# Mutating a minibinder against a Noviherbaspirillum Fido domain-containing protein

The binder covers a mostly helical surface of a Fido domain-containing protein from Noviherbaspirillum. Leucine, isoleucine and alanine side chains form a nonpolar patch there, with charged residues around its edge.

Target sequence: MNLRSIDAEALLIACLDNVGDAATEPAYDSSRLQAALLYPVHIAASGRADVAAMTVAHARGIVEHQPFRGDNTHAALVSMELFLALNGWAVTAPRDAWENIVTRFAQNLCTHEELANWLRVNL

Starting binder: SERELAKKLIASFTEARRRRGAQLYGDNFVSVLAGLFAIYLKENGGSDDLAAEDVRAIIVEILDR

Modelled complex:
């Protein structure tokens, strides 16, 4: 697989708007952020995960581990967009449709398989 | 330099948005761009001395020019 990965530092830099007010509490949990990023690593190591599956793996990691004090749904969206952009892909569907399905995924109203299949049609 | 890398990345990213329309990335345009910049900085031997806010600030500064 030739897909490039993102790391914790890059994700943190991309998600600065989700880090909250550091003056009173930590803006993110470093252990949870590392755990969130191990999930896509494990999926990649399993063999032939495609672009869609890897993109969803990034969102799953953040939604499950909640690394940020701020809006982890937004962080999941940013993570997916960063991964896609790094690998030369972008969602072709209207913006509101894309944001809607990610929100539904974060609310457990859309399965990871449904999101992956949606991406396969809209990359 | 970091600024030259940032300028090249911004030019490429802005061209992609021009072709695809303003909806590409929506409000996440700067966020995605900053993350890409951080990755490319690391690949080019930079970034260990830069705080996350400083990396993002370079992007914002160039976009404001």
């Amino acid at each position: 697989m030739n897909l490039r990965s993102i790391d914790a530092e890059a994700l943190l830099i991309a998600c600065l708007d989700n880090v909250g007010d550091a003056a009173t509490e930590p803006a993110y949990d470093s252990s949870r952020l590392q755990a969130a990023l191990l999930y896509p690593v494990h999926i990649a190591a399993s063999g032939r995960a495609d672009v869609a599956a890897m993109t969803v793996a990034h969102a799953r990691g953040i939604v499950e581990h909640q690394p940020f004090r701020g809006d982890n749904t937004h962080a999941a969206l940013v993570s997916m967009e960063l991964f896609l952009a790094l690998n030369g892909w972008a969602v072709t569907a209207p913006r509101d449709a894309w944001e809607n399905i990610v929100t539904r995924f974060a609310q457990n109203l859309c399965t990871h398989e449904e999101l992956a299949n949606w991406l396969r049609v809209n990359l | 330099s970091e600024r030259e890398l940032a300028k090249k990345l911004i030019a490429s990213f802005t061209e992609a948005r021009r072709r695809r329309g303003a909806q590409l990335y929506g409000d996440n345009f700067v966020s995605v761009l900053a993350g890409l910049f951080a990755i490319y900085l690391k690949e080019n031997g930079g970034s260990d001395d830069l705080a996350a806010e400083d990396v993002r600030a370079i992007i914002v500064e160039i976009l404001d020019r």

Binder helix 3 lies across target Ala10, Ile13, Leu82, Ala85 and Leu86. Helix 2 reaches target Glu81 and Arg95, while helix 4 meets target Ile13, Leu16 and Asp17. All structures and effects on binding here are computed predictions, not measurements. Each design is built on and compared with the reference, the best design so far, which is initially the starting binder.

## Design 1: E43V/V55P

E43V/V55P is predicted to be tolerated, with no clear gain, so the reference stays. Binder Val43 loses the salt bridge that glutamate makes with target Arg4, while Pro55 keeps valine's contact with target Ile13. Neighbouring contacts come and go, so opposing effects may cancel.

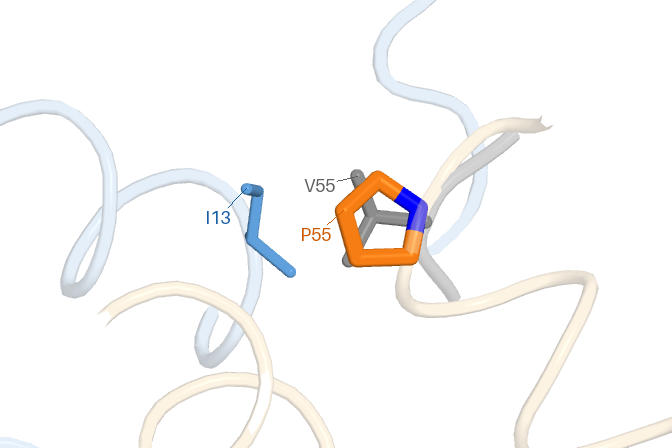
V55P beside target Ile13, with the old side chain gray, the new one orange and the target's residues blue. Each close-up shows one of several predicted models, with close polar atoms joined by dashes; the text goes by what most predictions agree on, which may be fewer bonds.

## Design 2: F13L/V32I

F13L/V32I is predicted to strengthen binding and becomes the reference. On binder helix 3, Ile32 keeps valine's contact with target Glu81 and, being one carbon larger, also reaches the nonpolar Leu82. In a binder loop, Leu13 gives up phenylalanine's glancing contact with target Ala85. This design alone cannot show which mutation matters.

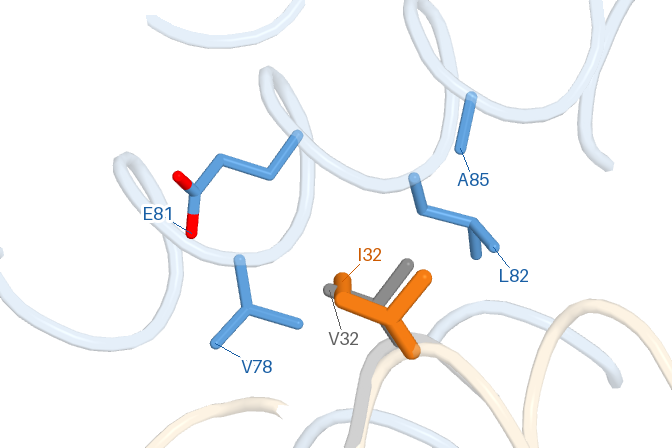
V32I among target Val78, Glu81, Leu82 and Ala85.

## Design 3: K8R/V30P

K8R/V30P is predicted to weaken binding and is dropped. Neither binder position has a steady target contact before or after, yet binder Ala38 loses target Ala10, and binder Arg56 no longer rests against target Asp17. An indirect effect through the binder's shape seems likely.

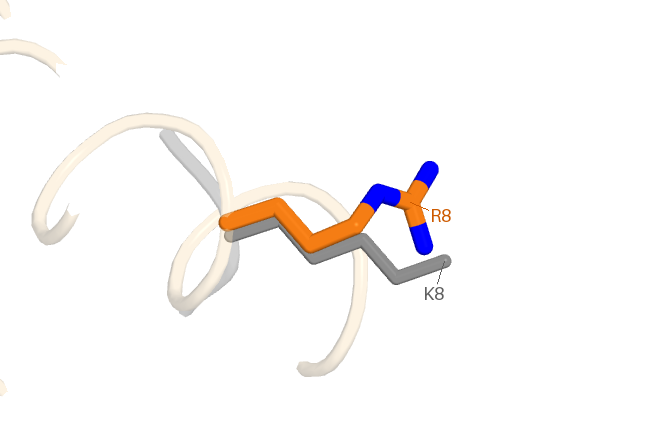
K8R, with no target residue near enough to draw.

## Design 4: A52I/R56Y

The helix 4 pair A52I/R56Y is predicted to be damaging and is discarded. Binder Ile52 keeps target Ile13 and trades Val19 for Leu16. Binder Tyr56 hydrogen-bonds to the target backbone at Ile13 and Ala14, but cannot replace arginine's salt bridge to Asp17. Losing that charge pair is a plausible cost, though the mutations are not tested separately.

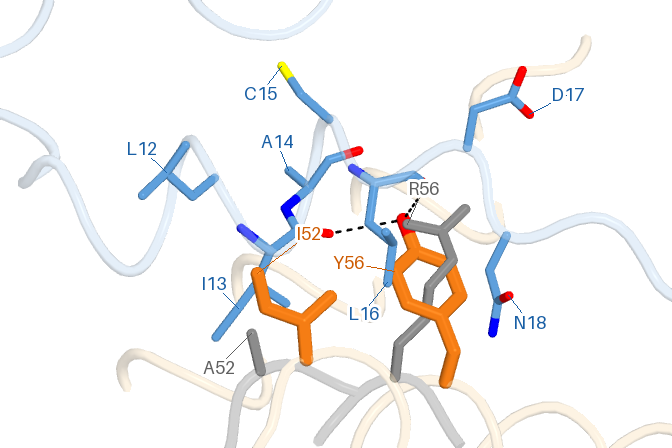
A52I and R56Y beside the target stretch from Leu12 to Asn18.

## Design 5: I32V

The reversion I32V is predicted to leave binding about unchanged, and the reference keeps isoleucine. Binder Val32 loses target Leu82, while binder Asn28 and Ser31 pick up target Val78. Only F13L now separates this design from the start, which suggests that it contributes to the gain in design 2, although its contacts do not explain how.

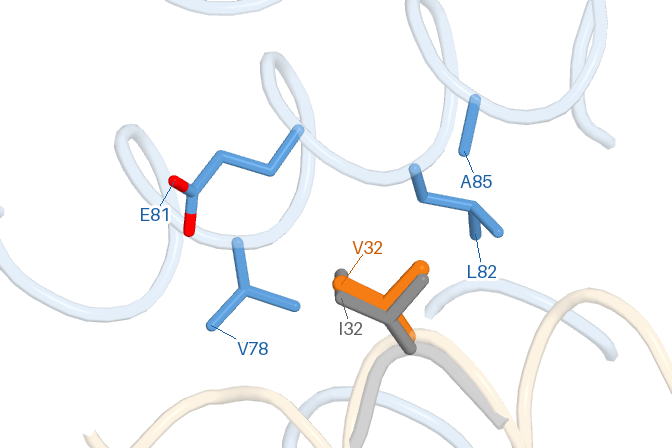
I32V among target Val78, Glu81, Leu82 and Ala85.

## Design 6: V30P

On its own, V30P is predicted to weaken binding greatly and is rejected. Neither side chain holds a target contact, but binder Ala38, Tyr40 and Ala52 lose target Ala10, Leu86 and Val19, respectively. Proline lacks the backbone NH needed for helical hydrogen bonding, so it probably distorts helix 3.

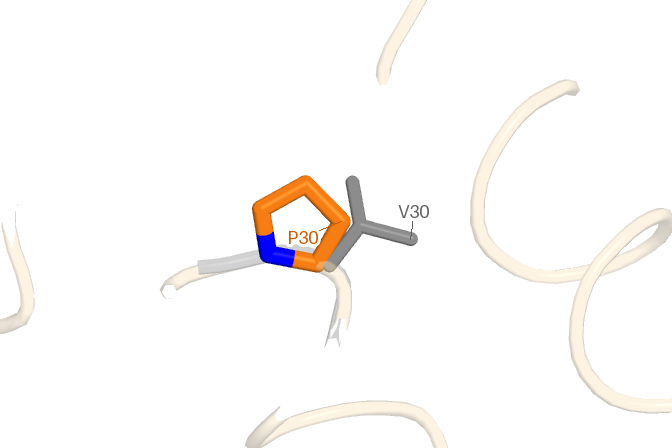
V30P, with no target residue in drawing range.

## Design 7: K8R

K8R alone is predicted to be neutral and is not kept. It preserves the positive charge at a helix 1 position with no steady target contact. Together with design 6, this points to the proline as the problem in design 3.

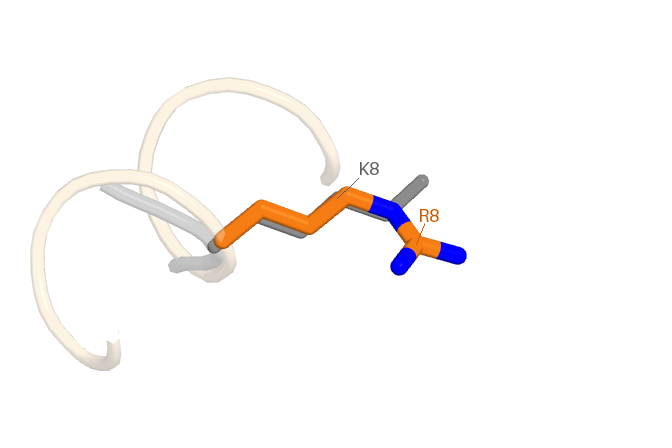
K8R, shown without target residues because none is close.

## Design 8: I32M/E53F

Combining I32M and E53F is predicted to weaken binding, so neither is kept. Binder Met32 still meets target Glu81 and Leu82, while Phe53 only brushes target Asp17 and Asn18, much as glutamate brushes Gly20. Binder Asn28 loses its hydrogen bond to target Glu81, and binder Leu36 and Ala38 lose target Leu86 and Ala10. Helix 3 may sit less snugly.

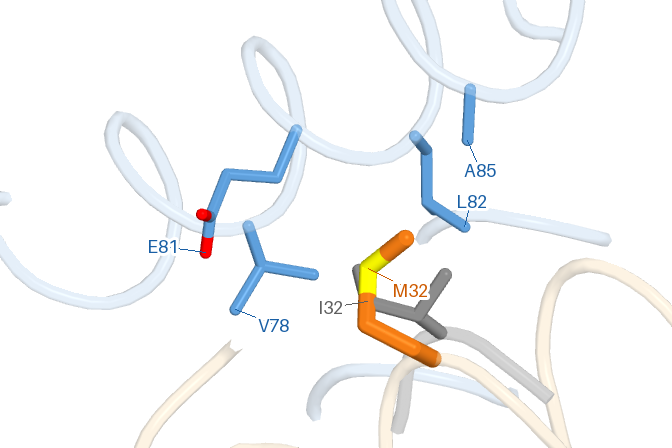
I32M among target Val78, Glu81, Leu82 and Ala85.

## Design 9: E4A

E4A is predicted to make little difference, and the reference stands. Neither glutamate nor alanine engages the target from this helix 1 position, so the charge appears dispensable in this pose.

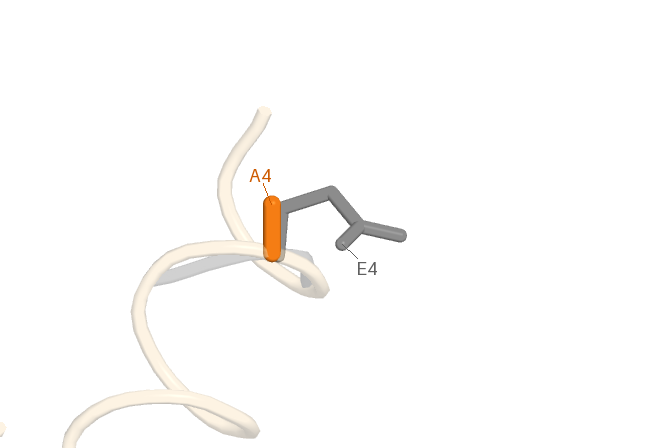
E4A, with no target residue close enough to show.

## Design 10: Y25E

Y25E is predicted to be severely damaging and is dropped. On binder helix 2, Tyr25 lies against target Glu81 and hydrogen-bonds through its backbone to target Arg95. Glutamate does neither, and binder Asn28 loses target His74, although binder Arg20 gains target Trp89. Replacing the ring with an acid probably both removes packing and repels Glu81.

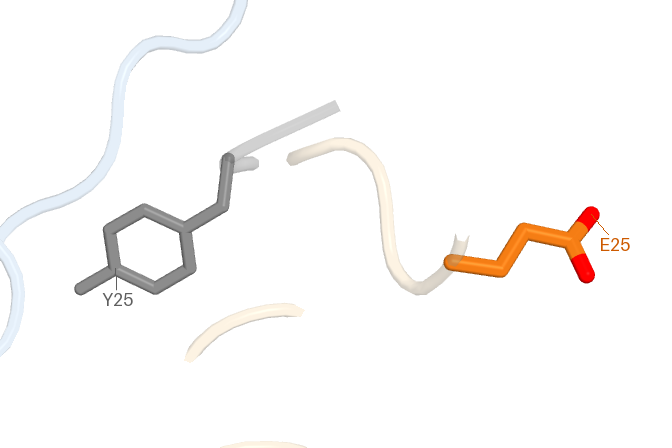
Y25E, with the old binder laid onto the new pose and no target residue near enough to draw.

## Design 11: S47D

The loop mutation S47D is predicted to strengthen binding greatly, making F13L/V32I/S47D the reference. Neither serine nor aspartate has a steady target contact, but the interface rearranges. Binder Ala52 and Val55 on helix 4 leave target Ile13, and helix 1 takes over: Glu2 rests on Ile13, and Arg3 hydrogen-bonds to its backbone. The gain comes despite binder Glu2 approaching the like-charged target Glu9. Aspartate may favor a loop shape that allows this arrangement, but the contacts do not establish that.

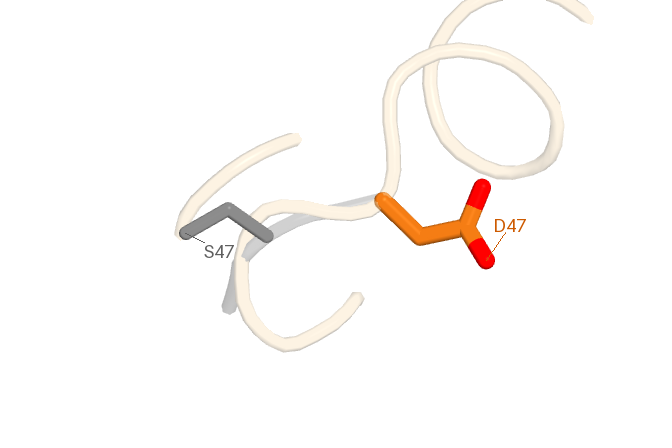
S47D, with the old binder laid onto the new pose and no target residue in drawing range.

## Design 12: I32H/A34N

I32H/A34N is predicted to weaken binding sharply and is rejected. In the reference, binder Ile32 sits against target Glu81 and Leu82, and binder Ala34 grazes target Ile13. The mutant cannot be placed reliably, so its contacts are unknown. Polar side chains may suit this largely nonpolar surface poorly, but neither mutation can be singled out.

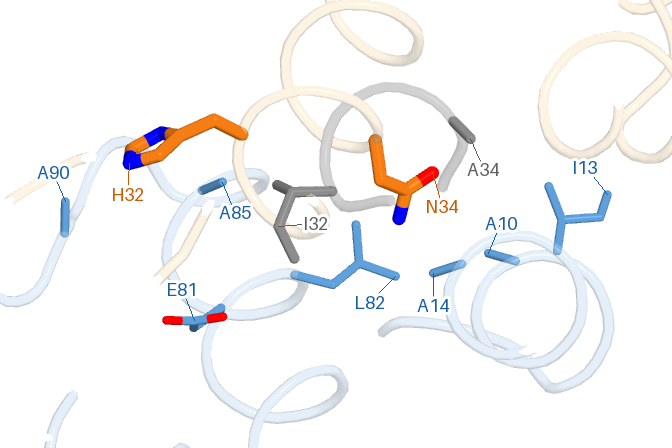
I32H/A34N laid onto the earlier design's pose, near target residues including Ile13, Glu81 and Leu82.

## Design 13: S31G

S31G is predicted to be tolerated but is not carried forward. On binder helix 3, Ser31 touches target Ala14 and hydrogen-bonds to its backbone, whereas glycine scarcely reaches it. That hydrogen bond apparently adds little.

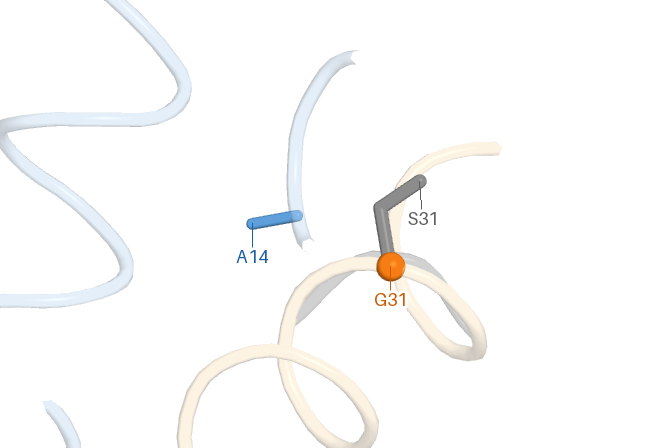
S31G beside target Ala14.

## Design 14: R3V

With R3V, binding is predicted to weaken greatly, so arginine stays. Binder Arg3 forms a salt bridge with target Asp17 and a hydrogen bond to the Ile13 backbone, and the short, nonpolar valine side chain can make neither. Binder Glu2 also leaves Ile13, and helix 4 returns there. Arg3 therefore seems to anchor helix 1 on the target.

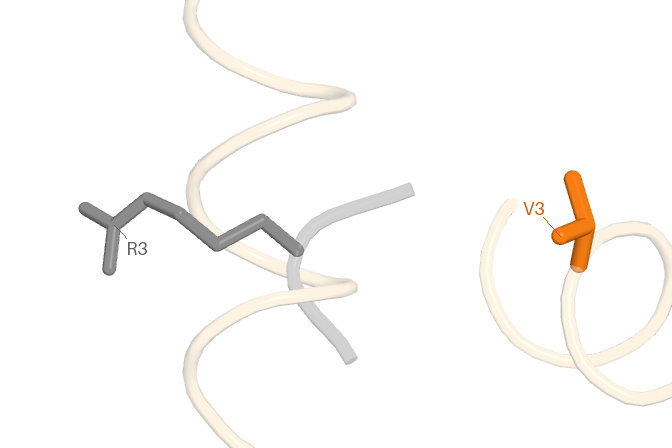
R3V, with the old binder laid onto the new pose and no target residue close enough to show.

## Design 15: I32M

I32M alone is predicted to be highly damaging and is discarded. Methionine keeps target Glu81 and Leu82, but binder Asn28 loses its hydrogen bond to Glu81, as in design 8. Binder Arg3 also loses its bond to the target Ile13 backbone. The longer, flexible side chain may disturb a site that accommodates compact valine or isoleucine.

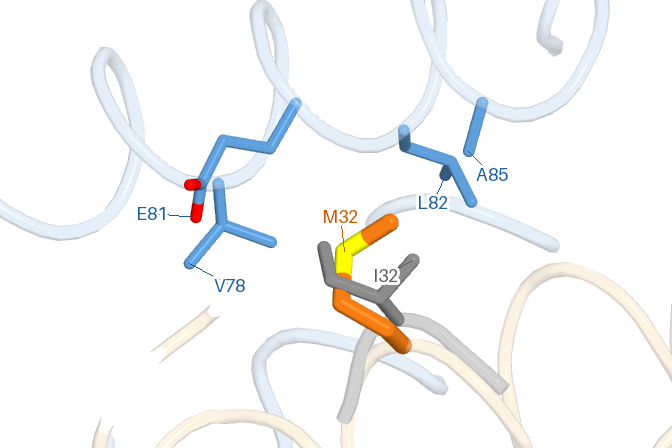
I32M beside target Val78, Glu81, Leu82 and Ala85.

## Design 16: E43N

E43N is predicted to weaken binding substantially and is not kept. On binder helix 3, neutral Asn43 only skims target Arg4, losing glutamate's salt bridge, and helix 4 again replaces helix 1 at target Ile13. Design 1 loses the same bridge without a clear penalty, so it may matter mainly in the newer arrangement, though that design also differs in carrying Val43 and Pro55.

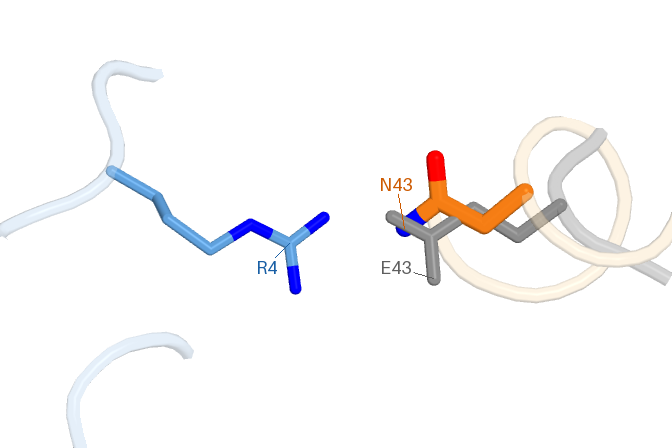
E43N beside target Arg4.

## The final design

The best design overall is design 11, F13L/V32I/S47D. It is predicted to bind far better than the start, and its interface is modelled with confidence.

Final binder: SERELAKKLIASLTEARRRRGAQLYGDNFVSILAGLFAIYLKENGGDDDLAAEDVRAIIVEILDR

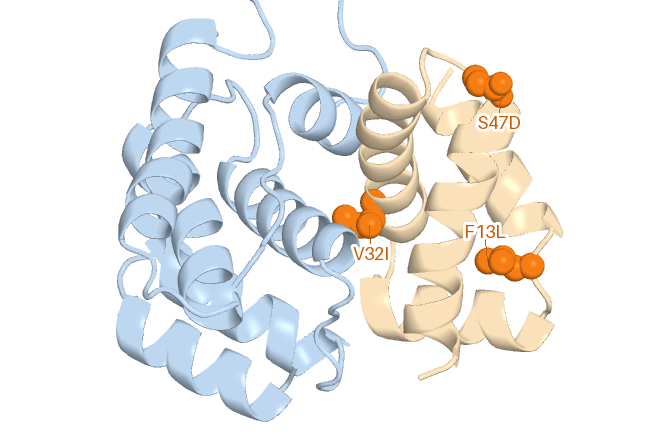
The final complex, with the target pale blue, the binder pale orange and the F13L, V32I and S47D side chains as orange spheres.

## What this target wants from a binder

The predictions favor an intact helix 3 that lays nonpolar side chains at binder positions 32, 36, 38 and 39 over target Ala10, Ile13, Leu82, Ala85 and Leu86. Position 32 does best with isoleucine or valine, while the other three are untested. Nearby, the models favor aromatic binder Tyr25 against target Glu81, with binder Asn28 hydrogen-bonding to target His74 and Glu81.

At the edges, they favor complementary charges in the final pose: binder Arg3 for target Asp17, and binder Glu43 for target Arg4. Binder Asp47, and probably Leu13, help without steady target contacts.

The predictions argue against proline at binder position 30, methionine at 32, glutamate at 25, valine at 3 and asparagine at 43, as well as the pairs A52I/R56Y and I32H/A34N.